Biochemist: The target is a tetratricopeptide repeat protein from an uncultured Campylobacter species, possibly just one domain: MYYKGIAGIEQNYKEAARLLKVTCDIGDPMACNNLGIMYNNGYGVKKDITKAVSCYKYACNKNNWRGCSSLGAYNIALGNKNTAVKYYKKACELGKNDSEAQNPSNKDFWQLTCELYKKLK

The starting design is a 90-residue minibinder: QTVVELAFEAFAEEPIQKAKKLADKLREALEEEEEGDEEDSEDSELIKIYLRYFAKFQARAGTNSPVLNQAFFLSQFSKFADRLLKNRKK

Predicted starting complex, target first:
């Protein structure tokens, strides 16, 4: 309901994670990708990379380009170049016709995904 | 949805500061490679790509960039950069 500096920010993170869990459970792929980010960084939840990846996989399987890009980055971090290339390819292709990816506010992030695919393939 | 927006507004300062620190480390790594008379590696090329897109993100500072873009970028940038910096210590 209210917050005071850092304590309020932590409470907002916890509330956001709770809401993202509900929305992801309903099947919203963008909410699942965002929940994955929360688990990846420990925002509002304990850091849990396994849960983050599960969230990203759901989002990517529902053709959310950001979820696929997140899986690409995860696999680069593991050293799994061939797997990362497959996910970056899918993310780049999905975003080509995605109005959210093509929005000028977002296009650089999609272009980054495509450039990484091109470099690593 | 309002709580989600508030949480992601709080991301804006933290992700940017973390990304700046990682960018500085990556720039130092590139400078060391150039001084070491080494050829460009795949890691160096990837670092250059990330730094170019970080610069584009910073050039839009002061625009109404969605907070989710900042969190998304940081999550990918920091995880990738940490791996690249660890590989250079081998």
């Amino acid at each position: 309901m209210y917050y005071k500096g850092i304590a309020g920010i932590e409470q907002n993170y916890k509330e956001a994670a709770r809401l993202l869990k509900v929305t992801c459970d309903i099947g919203d792929p963008m909410a699942c990708n965002n929940l994955g980010i929360m688990y990846n960084n420990g925002y509002g939840v304990k850091k849990d990379i396994t849960k983050a990846v599960s969230c990203y996989k759901y989002a990517c399987n529902k053709n959310n380009w950001r979820g696929c890009s997140s899986l690409g980055a995860y696999n680069i971090a593991l050293g799994n170049k061939n797997t990362a290339v497959k996910y970056y390819k899918k993310a780049c292709e999905l975003g080509k016709n995605d109005s959210e990816a093509q929005n000028p506010s977002n296009k650089d992030f999609w272009q980054l995904t495509c450039e990484l695919y091109k470099k690593l393939k | 949805q309002t709580v989600v927006e508030l949480a992601f507004e709080a991301f804006a300062e933290e992700p940017i500061q973390k990304a700046k620190k990682l960018a500085d480390k990556l720039r130092e790594a590139l400078e060391e490679e150039e001084e070491g008379d080494e050829e460009d590696s795949e890691d160096s090329e990837l670092i250059k790509i990330y730094l170019r897109y970080f610069a584009k993100f910073q050039a839009r500072a002061g625009t109404n960039s969605p907070v989710l873009n900042q969190a998304f970028f940081l999550s990918q940038f920091s995880k990738f950069a940490d791996r690249l910096l660890k590989n250079r210590k081998k």

What does the site look like?

Structural biologist: It is mostly helical. Binder helix 1 lies against target Y13, A16, L20 and M38. Helix 2 follows the target from D108 to L120, and helix 3 meets target N40, N41, R66 and F109. Everything said here about structures and binding comes from computed predictions, not measurements.

Biochemist: Call the best design so far the reference. Does a candidate with E42Q and E45M bind better than the start?

Structural biologist: No, predicted binding declines. These helix 2 glutamates form salt bridges with target K81 and K119, respectively. Their replacements still touch the lysines but cannot pair with their charges. Losing one or the other bridge probably explains the decline.

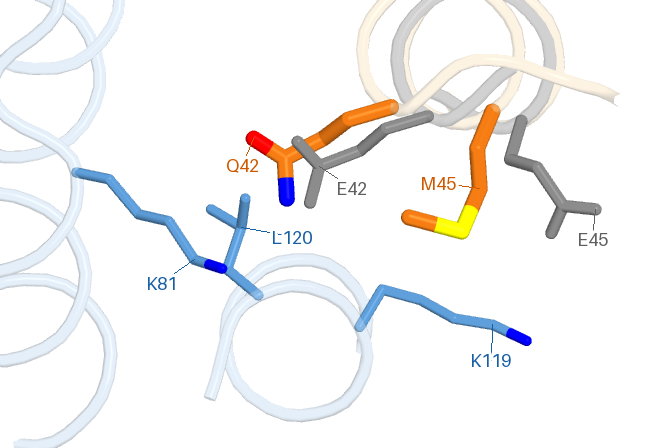
E42Q and E45M beside target K81, K119 and L120, with old side chains gray, new ones orange and target residues blue. Dashes in these pictures mark polar contacts in a single prediction; the text goes by what most predictions agree on, which may be fewer bonds.

Biochemist: Where does V4S with A71R stand relative to the reference?

Structural biologist: Behind it, as modelled. In helix 1, V4 rests against target A16 and L20, while serine keeps only L20. In helix 3, R71 gains a hydrogen bond to target Y13. The lost nonpolar contact may outweigh that bond, though neither change is tested alone.

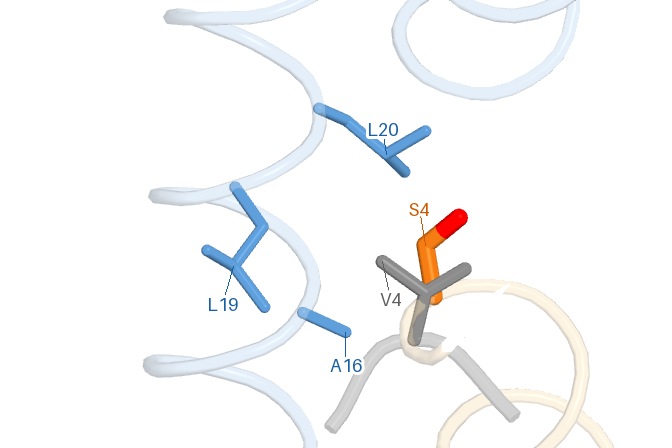
V4S beside target A16, L19 and L20.

Biochemist: What's the verdict on L46R with Q76R?

Structural biologist: Very unfavourable, with far weaker predicted binding. Binder L46 lies against target K119 and L120, while Q76, in helix 3, hydrogen-bonds to target S69. The candidate cannot be placed reliably, so its contacts are unknown. Long, positive side chains may fit poorly on a surface already carrying K119 and R66.

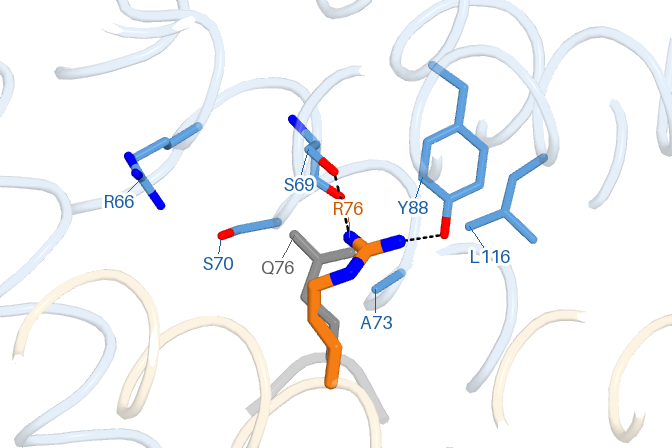
Q76R among target R66, S69, S70 and A73.

Biochemist: Are L46F, F80W and R83Q likely to hurt the interaction?

Structural biologist: Yes, they are expected to hurt it badly. In the reference, L46 meets target L120, F80 touches target I76, and R83 bonds to that isoleucine's backbone. No dependable arrangement emerges for the candidate. The larger rings might crowd this end of the interface.

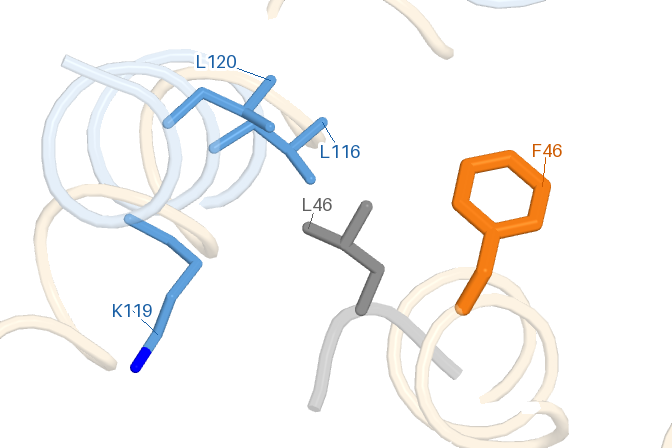
L46F, laid onto the earlier design's pose, beside target L116, K119 and L120.

Biochemist: Would P66A with F73E be a gain or a loss?

Structural biologist: A large predicted loss. Binder loop residue P66 touches target S105, and F73, in helix 3, sits against target F109 and L112. The new geometry is too uncertain to read, but burying a carboxylate against those hydrophobic residues would probably be costly.

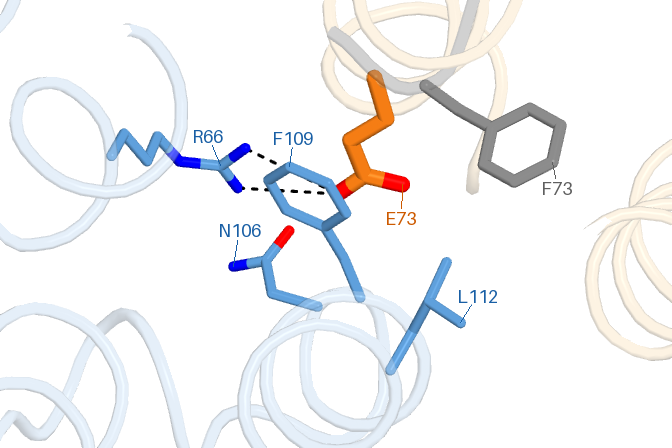
F73E among target R66, N106, F109 and L112.

Biochemist: Does F8L with N69R improve on the reference?

Structural biologist: No, computed binding declines. Binder F8 reaches target M38, whereas leucine finds no lasting partner. In helix 3, N69 hydrogen-bonds to target R66, N106 and the S105 backbone, and arginine retains only the N106 bond. A compact, neutral side chain seems better suited beside the target's arginine.

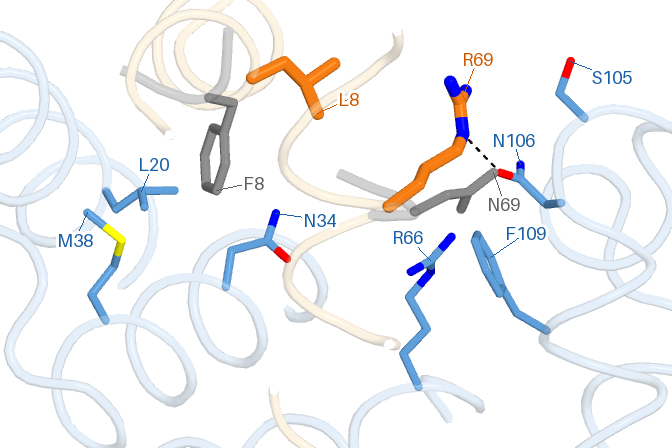
N69R and F8L with target M38, R66, S105, N106 and F109.

Biochemist: Where does a candidate with F11R, E45D and L46V stand?

Structural biologist: Level with the reference in the predictions. Binder position 11 trades target Y13 for I9, and V46 keeps target L120 while leaving K119. D45 preserves the salt bridge to target K119, suggesting that a shorter acid can do the same job.

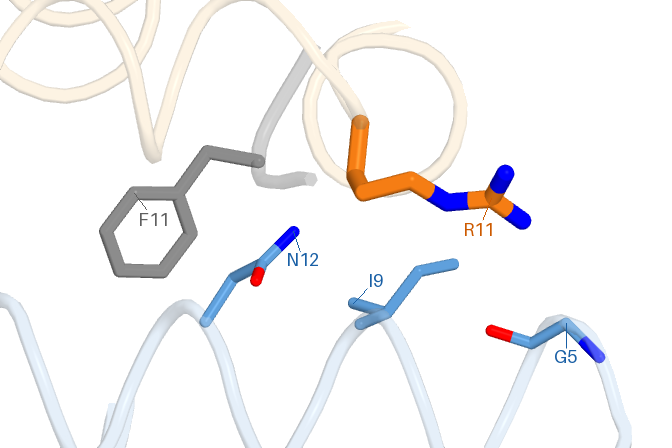
F11R near target G5, I9 and N12, with the old binder laid onto the new pose.

Biochemist: What's the verdict on A7V with R83K?

Structural biologist: Unfavourable, with weaker modelled binding. Binder V7 touches target N12 and Y13, as alanine does. K83 stays against target A77 but lacks arginine's hydrogen bond to the I76 backbone. Either that difference or valine's extra bulk could be responsible.

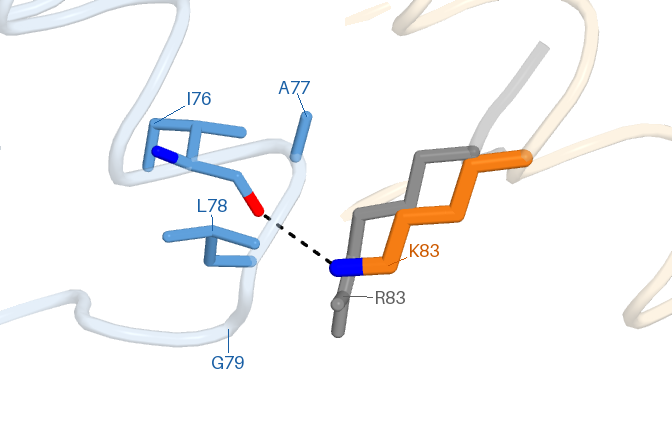
R83K beside target I76, A77, L78 and G79.

Biochemist: Is E45K with L74I likely to hurt?

Structural biologist: Yes, it is predicted to. Binder K45 still touches target K119, but a like charge replaces the salt bridge. L74, in helix 3, only grazes target Y43, and isoleucine makes no stable contact. The charge reversal is the likelier cause, although binder S75 also switches its hydrogen bond from target N41 to N40.

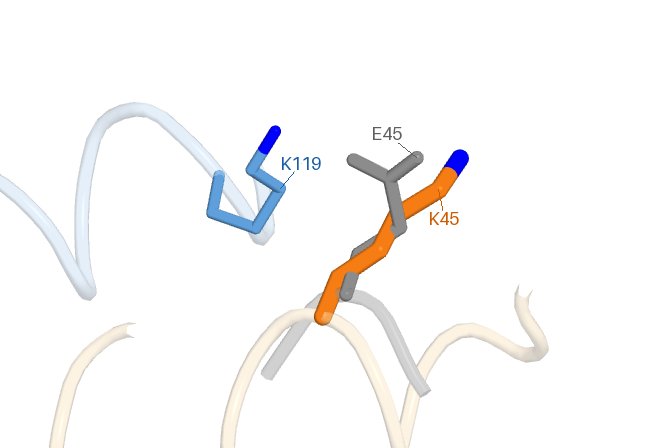
E45K beside target K119.

Biochemist: Would Y50W with K79M be a gain or a loss?

Structural biologist: A predicted gain. In helix 2, W50 covers target L112 and L116 as tyrosine does, with a broader ring. In helix 3, M79 gives up lysine's hydrogen bond to target N40 and settles against A73 and Y74. Better hydrophobic packing at either position could explain it. Both changes enter the reference.

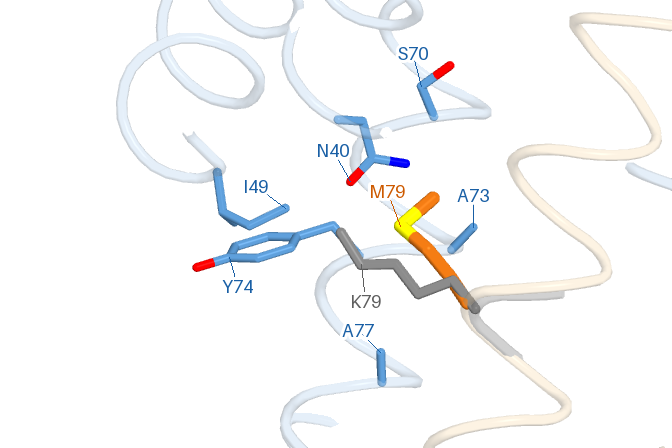
K79M among target N40, S70, A73, Y74 and A77.

Biochemist: Against that new reference, does F73L with S75R improve binding?

Structural biologist: No, predicted binding falls sharply. Binder L73 keeps target F109 but loses L112. S75 hydrogen-bonds to target N40 and N41, whereas arginine reaches over to bond with Y56 and S70. Neighbouring binder F72 also loses target W65, so the new bonds may come at the expense of how helix 3 sits.

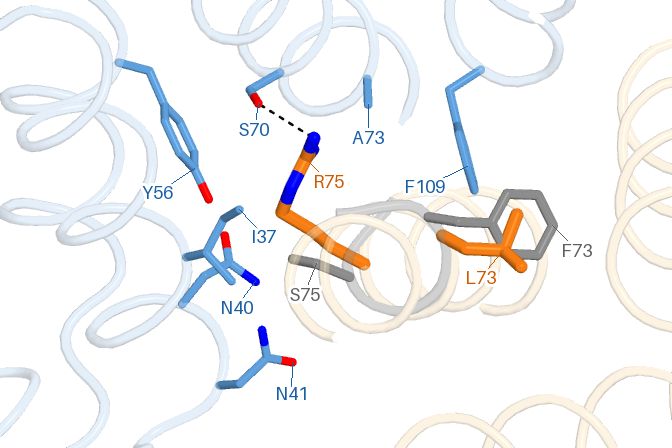
S75R and F73L with target N40, N41, Y56, S70 and F109.

Biochemist: Where does P15T with R60K stand?

Structural biologist: Ahead of the reference, as computed. Binder position 15 only brushes target Y43 either way. In helix 2, K60 exchanges arginine's hydrogen bond to the target S105 backbone for a salt bridge with D108. That pairing plausibly helps, though helix 1 also gains contacts. Both changes are carried forward.

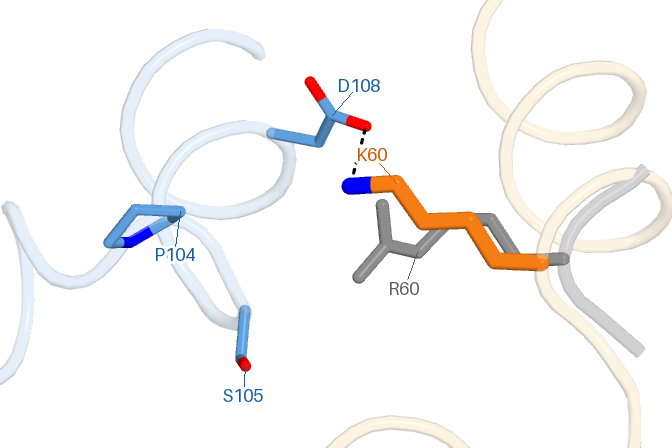
R60K beside target P104, S105 and D108.

Biochemist: What's the verdict on V4M with F72E?

Structural biologist: Unfavourable: expected binding weakens. Binder M4 loses target A16, as serine does. F72 lies among target I37, W65, R66 and F109, and glutamate drops W65 while adding a hydrogen bond to N33 and a salt bridge to R66. These may not repay the cost of stripping water from its charge.

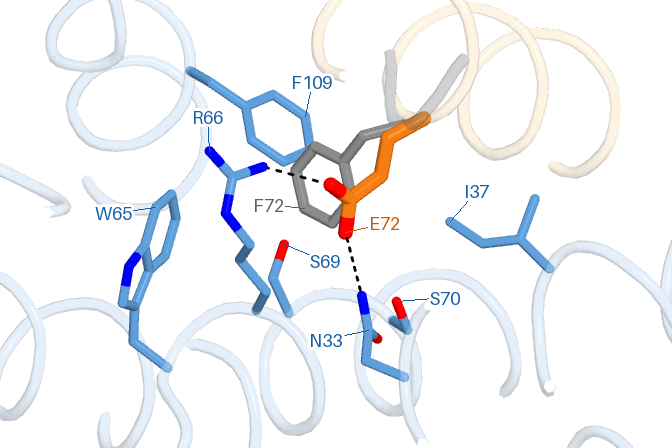
F72E among target N33, I37, W65, R66 and F109.

Biochemist: Is F11Y with E14Q likely to hurt?

Structural biologist: No, the modelled interaction stays about the same. In helix 1, Y11 keeps the backbone hydrogen bond to target Y13 and the contacts with N41 and Y43. Q14 still bonds to target Y13 but lets go of Y43, apparently at little cost. The reference stays.

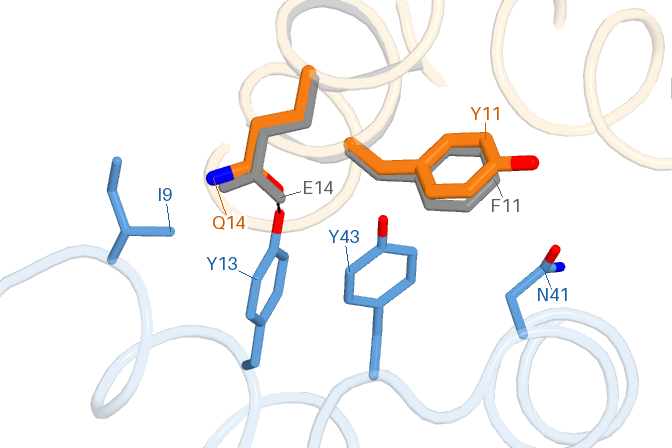
F11Y and E14Q with target I9, Y13, N41 and Y43.

Biochemist: Would A10G with E42R be a gain or a loss?

Structural biologist: Neither, by prediction. Binder G10 replaces packing against target Y13 with a backbone hydrogen bond. R42 loses the salt bridge to target K81 and puts a positive charge beside it. That suggests the bridge matters little, and points to E45M in the earlier paired change. Neither G10 nor R42 is kept.

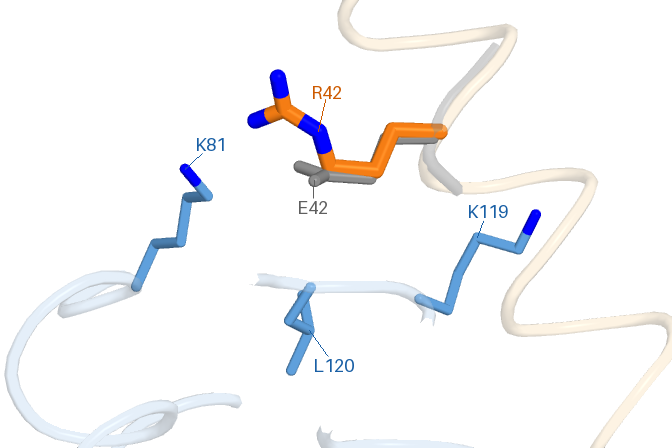
E42R beside target K81, K119 and L120.

Biochemist: Do T15L, N69S and Q76N improve on the reference?

Structural biologist: Yes, predicted binding improves. Binder L15 scarcely reaches target N41. Binder S69 keeps the hydrogen bonds to target R66 and N106, while binder S65 takes over the bond to the S105 backbone. N76 retains glutamine's contact with target A73 and adds a bond to S70. Shorter polar side chains may fit helix 3 better here, but the credit cannot be divided. All three changes join the reference.

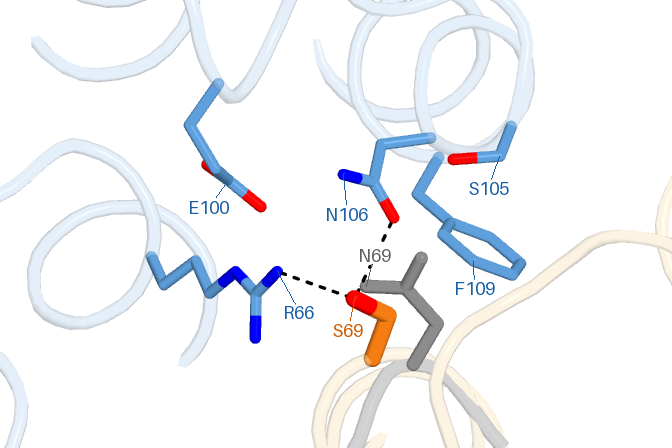
N69S among target R66, S105, N106 and F109.

Biochemist: Where does K60A with F72E stand?

Structural biologist: Behind the reference in predicted binding. Binder A60 forfeits the salt bridge to target D108. E72 again pairs with target R66 and leaves W65, while binder S69 loses its bond to that arginine. Both candidates containing F72E fall behind, which suggests the ring is preferred, though each has another change.

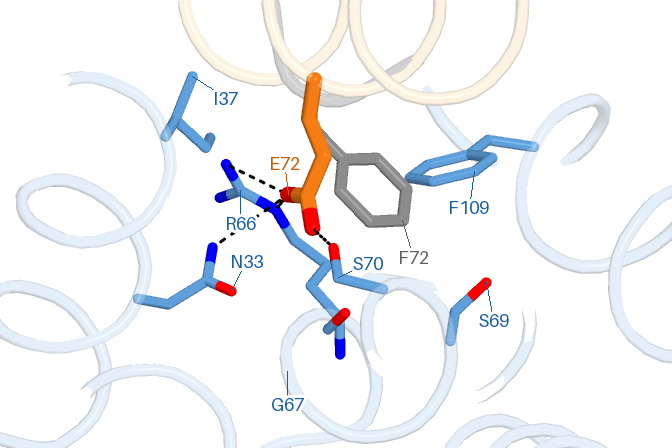
F72E among target N33, I37, R66, S70 and F109.

Biochemist: What's the verdict on E42L, L68F and S75T?

Structural biologist: Neutral. Computed binding is essentially unchanged. Binder L42 lies against target K81, K119 and L120 without a salt bridge. In helix 3, F68 engages target N34 and R66 more closely than leucine does. T75 keeps serine's hydrogen bond to target N41 but only touches N40. Gains and losses may cancel, and the reference stands.

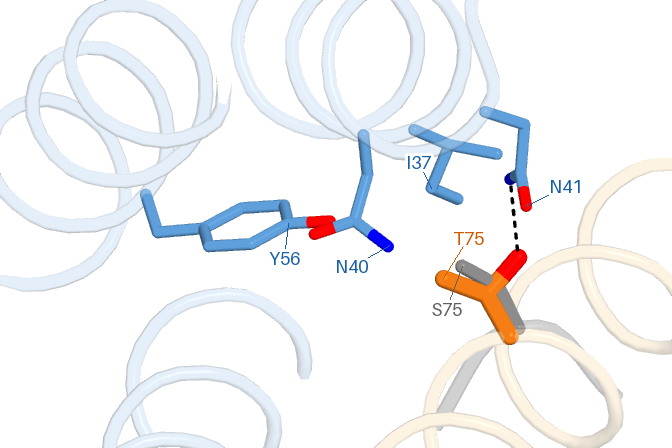
S75T among target I37, N40, N41 and Y56.

Biochemist: Is L46M with R83Y likely to hurt?

Structural biologist: No, the interaction is expected to stay much the same. Binder M46 extends from target L120 to I76 and L116, and Y83 adds target I76 to the existing A77 contact. The contacts don't explain why this extra packing brings no gain. Neither change is kept.

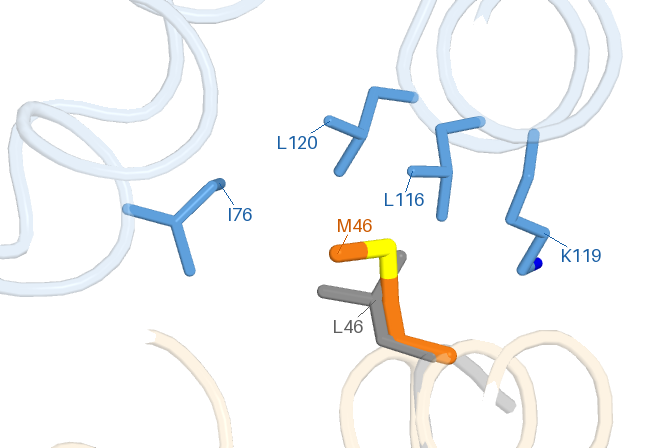
L46M among target I76, L116, K119 and L120.

Biochemist: Which design is best overall?

Structural biologist: The one carrying P15L, Y50W, R60K, N69S, Q76N and K79M. It is predicted to bind far better than the start, with a confidently modelled interface. Its sequence is: QTVVELAFEAFAEELIQKAKKLADKLREALEEEEEGDEEDSEDSELIKIWLRYFAKFQAKAGTNSPVLSQAFFLSNFSMFADRLLKNRKK

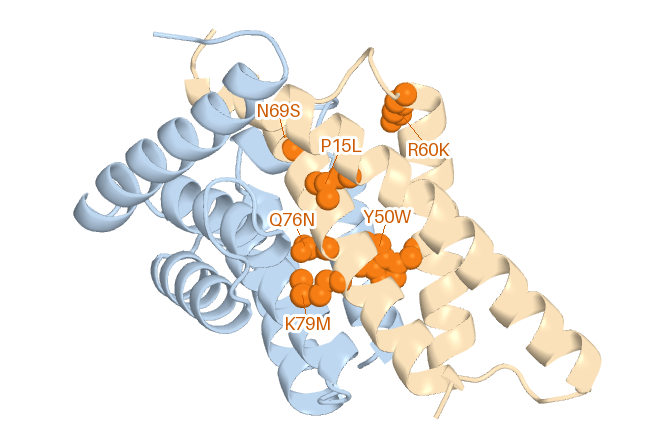
The whole final complex, with the target pale blue, the binder pale orange and side chains that differ from the start as orange spheres.

Biochemist: So what does this target want from a binder?

Structural biologist: The predictions favour an aromatic centre on helix 3, with F72 against target W65 and R66, and F73 against target F109 and L112. Around it they favour short polar side chains: serine at 69 for target R66 and N106, serine or threonine at 75 for target N41, and asparagine at 76 for target S70. Methionine at 79 suits target A73 and Y74.

On helix 2, they favour tryptophan at 50 over target L112 and L116, flanked by an acid at 45 for target K119 and lysine at 60 for target D108. On helix 1, they favour valine at 4 for target A16 and L20, and phenylalanine at 8 for target M38. Binder positions 11 and 42 appear tolerant, and 46 accepts leucine, valine or methionine.

Since every candidate combines changes, these preferences are inferences. The predictions argue against glutamate at binder positions 72 and 73, arginine at 69, 75 or 76, arginine or phenylalanine at 46, and removing the negative charge at 45.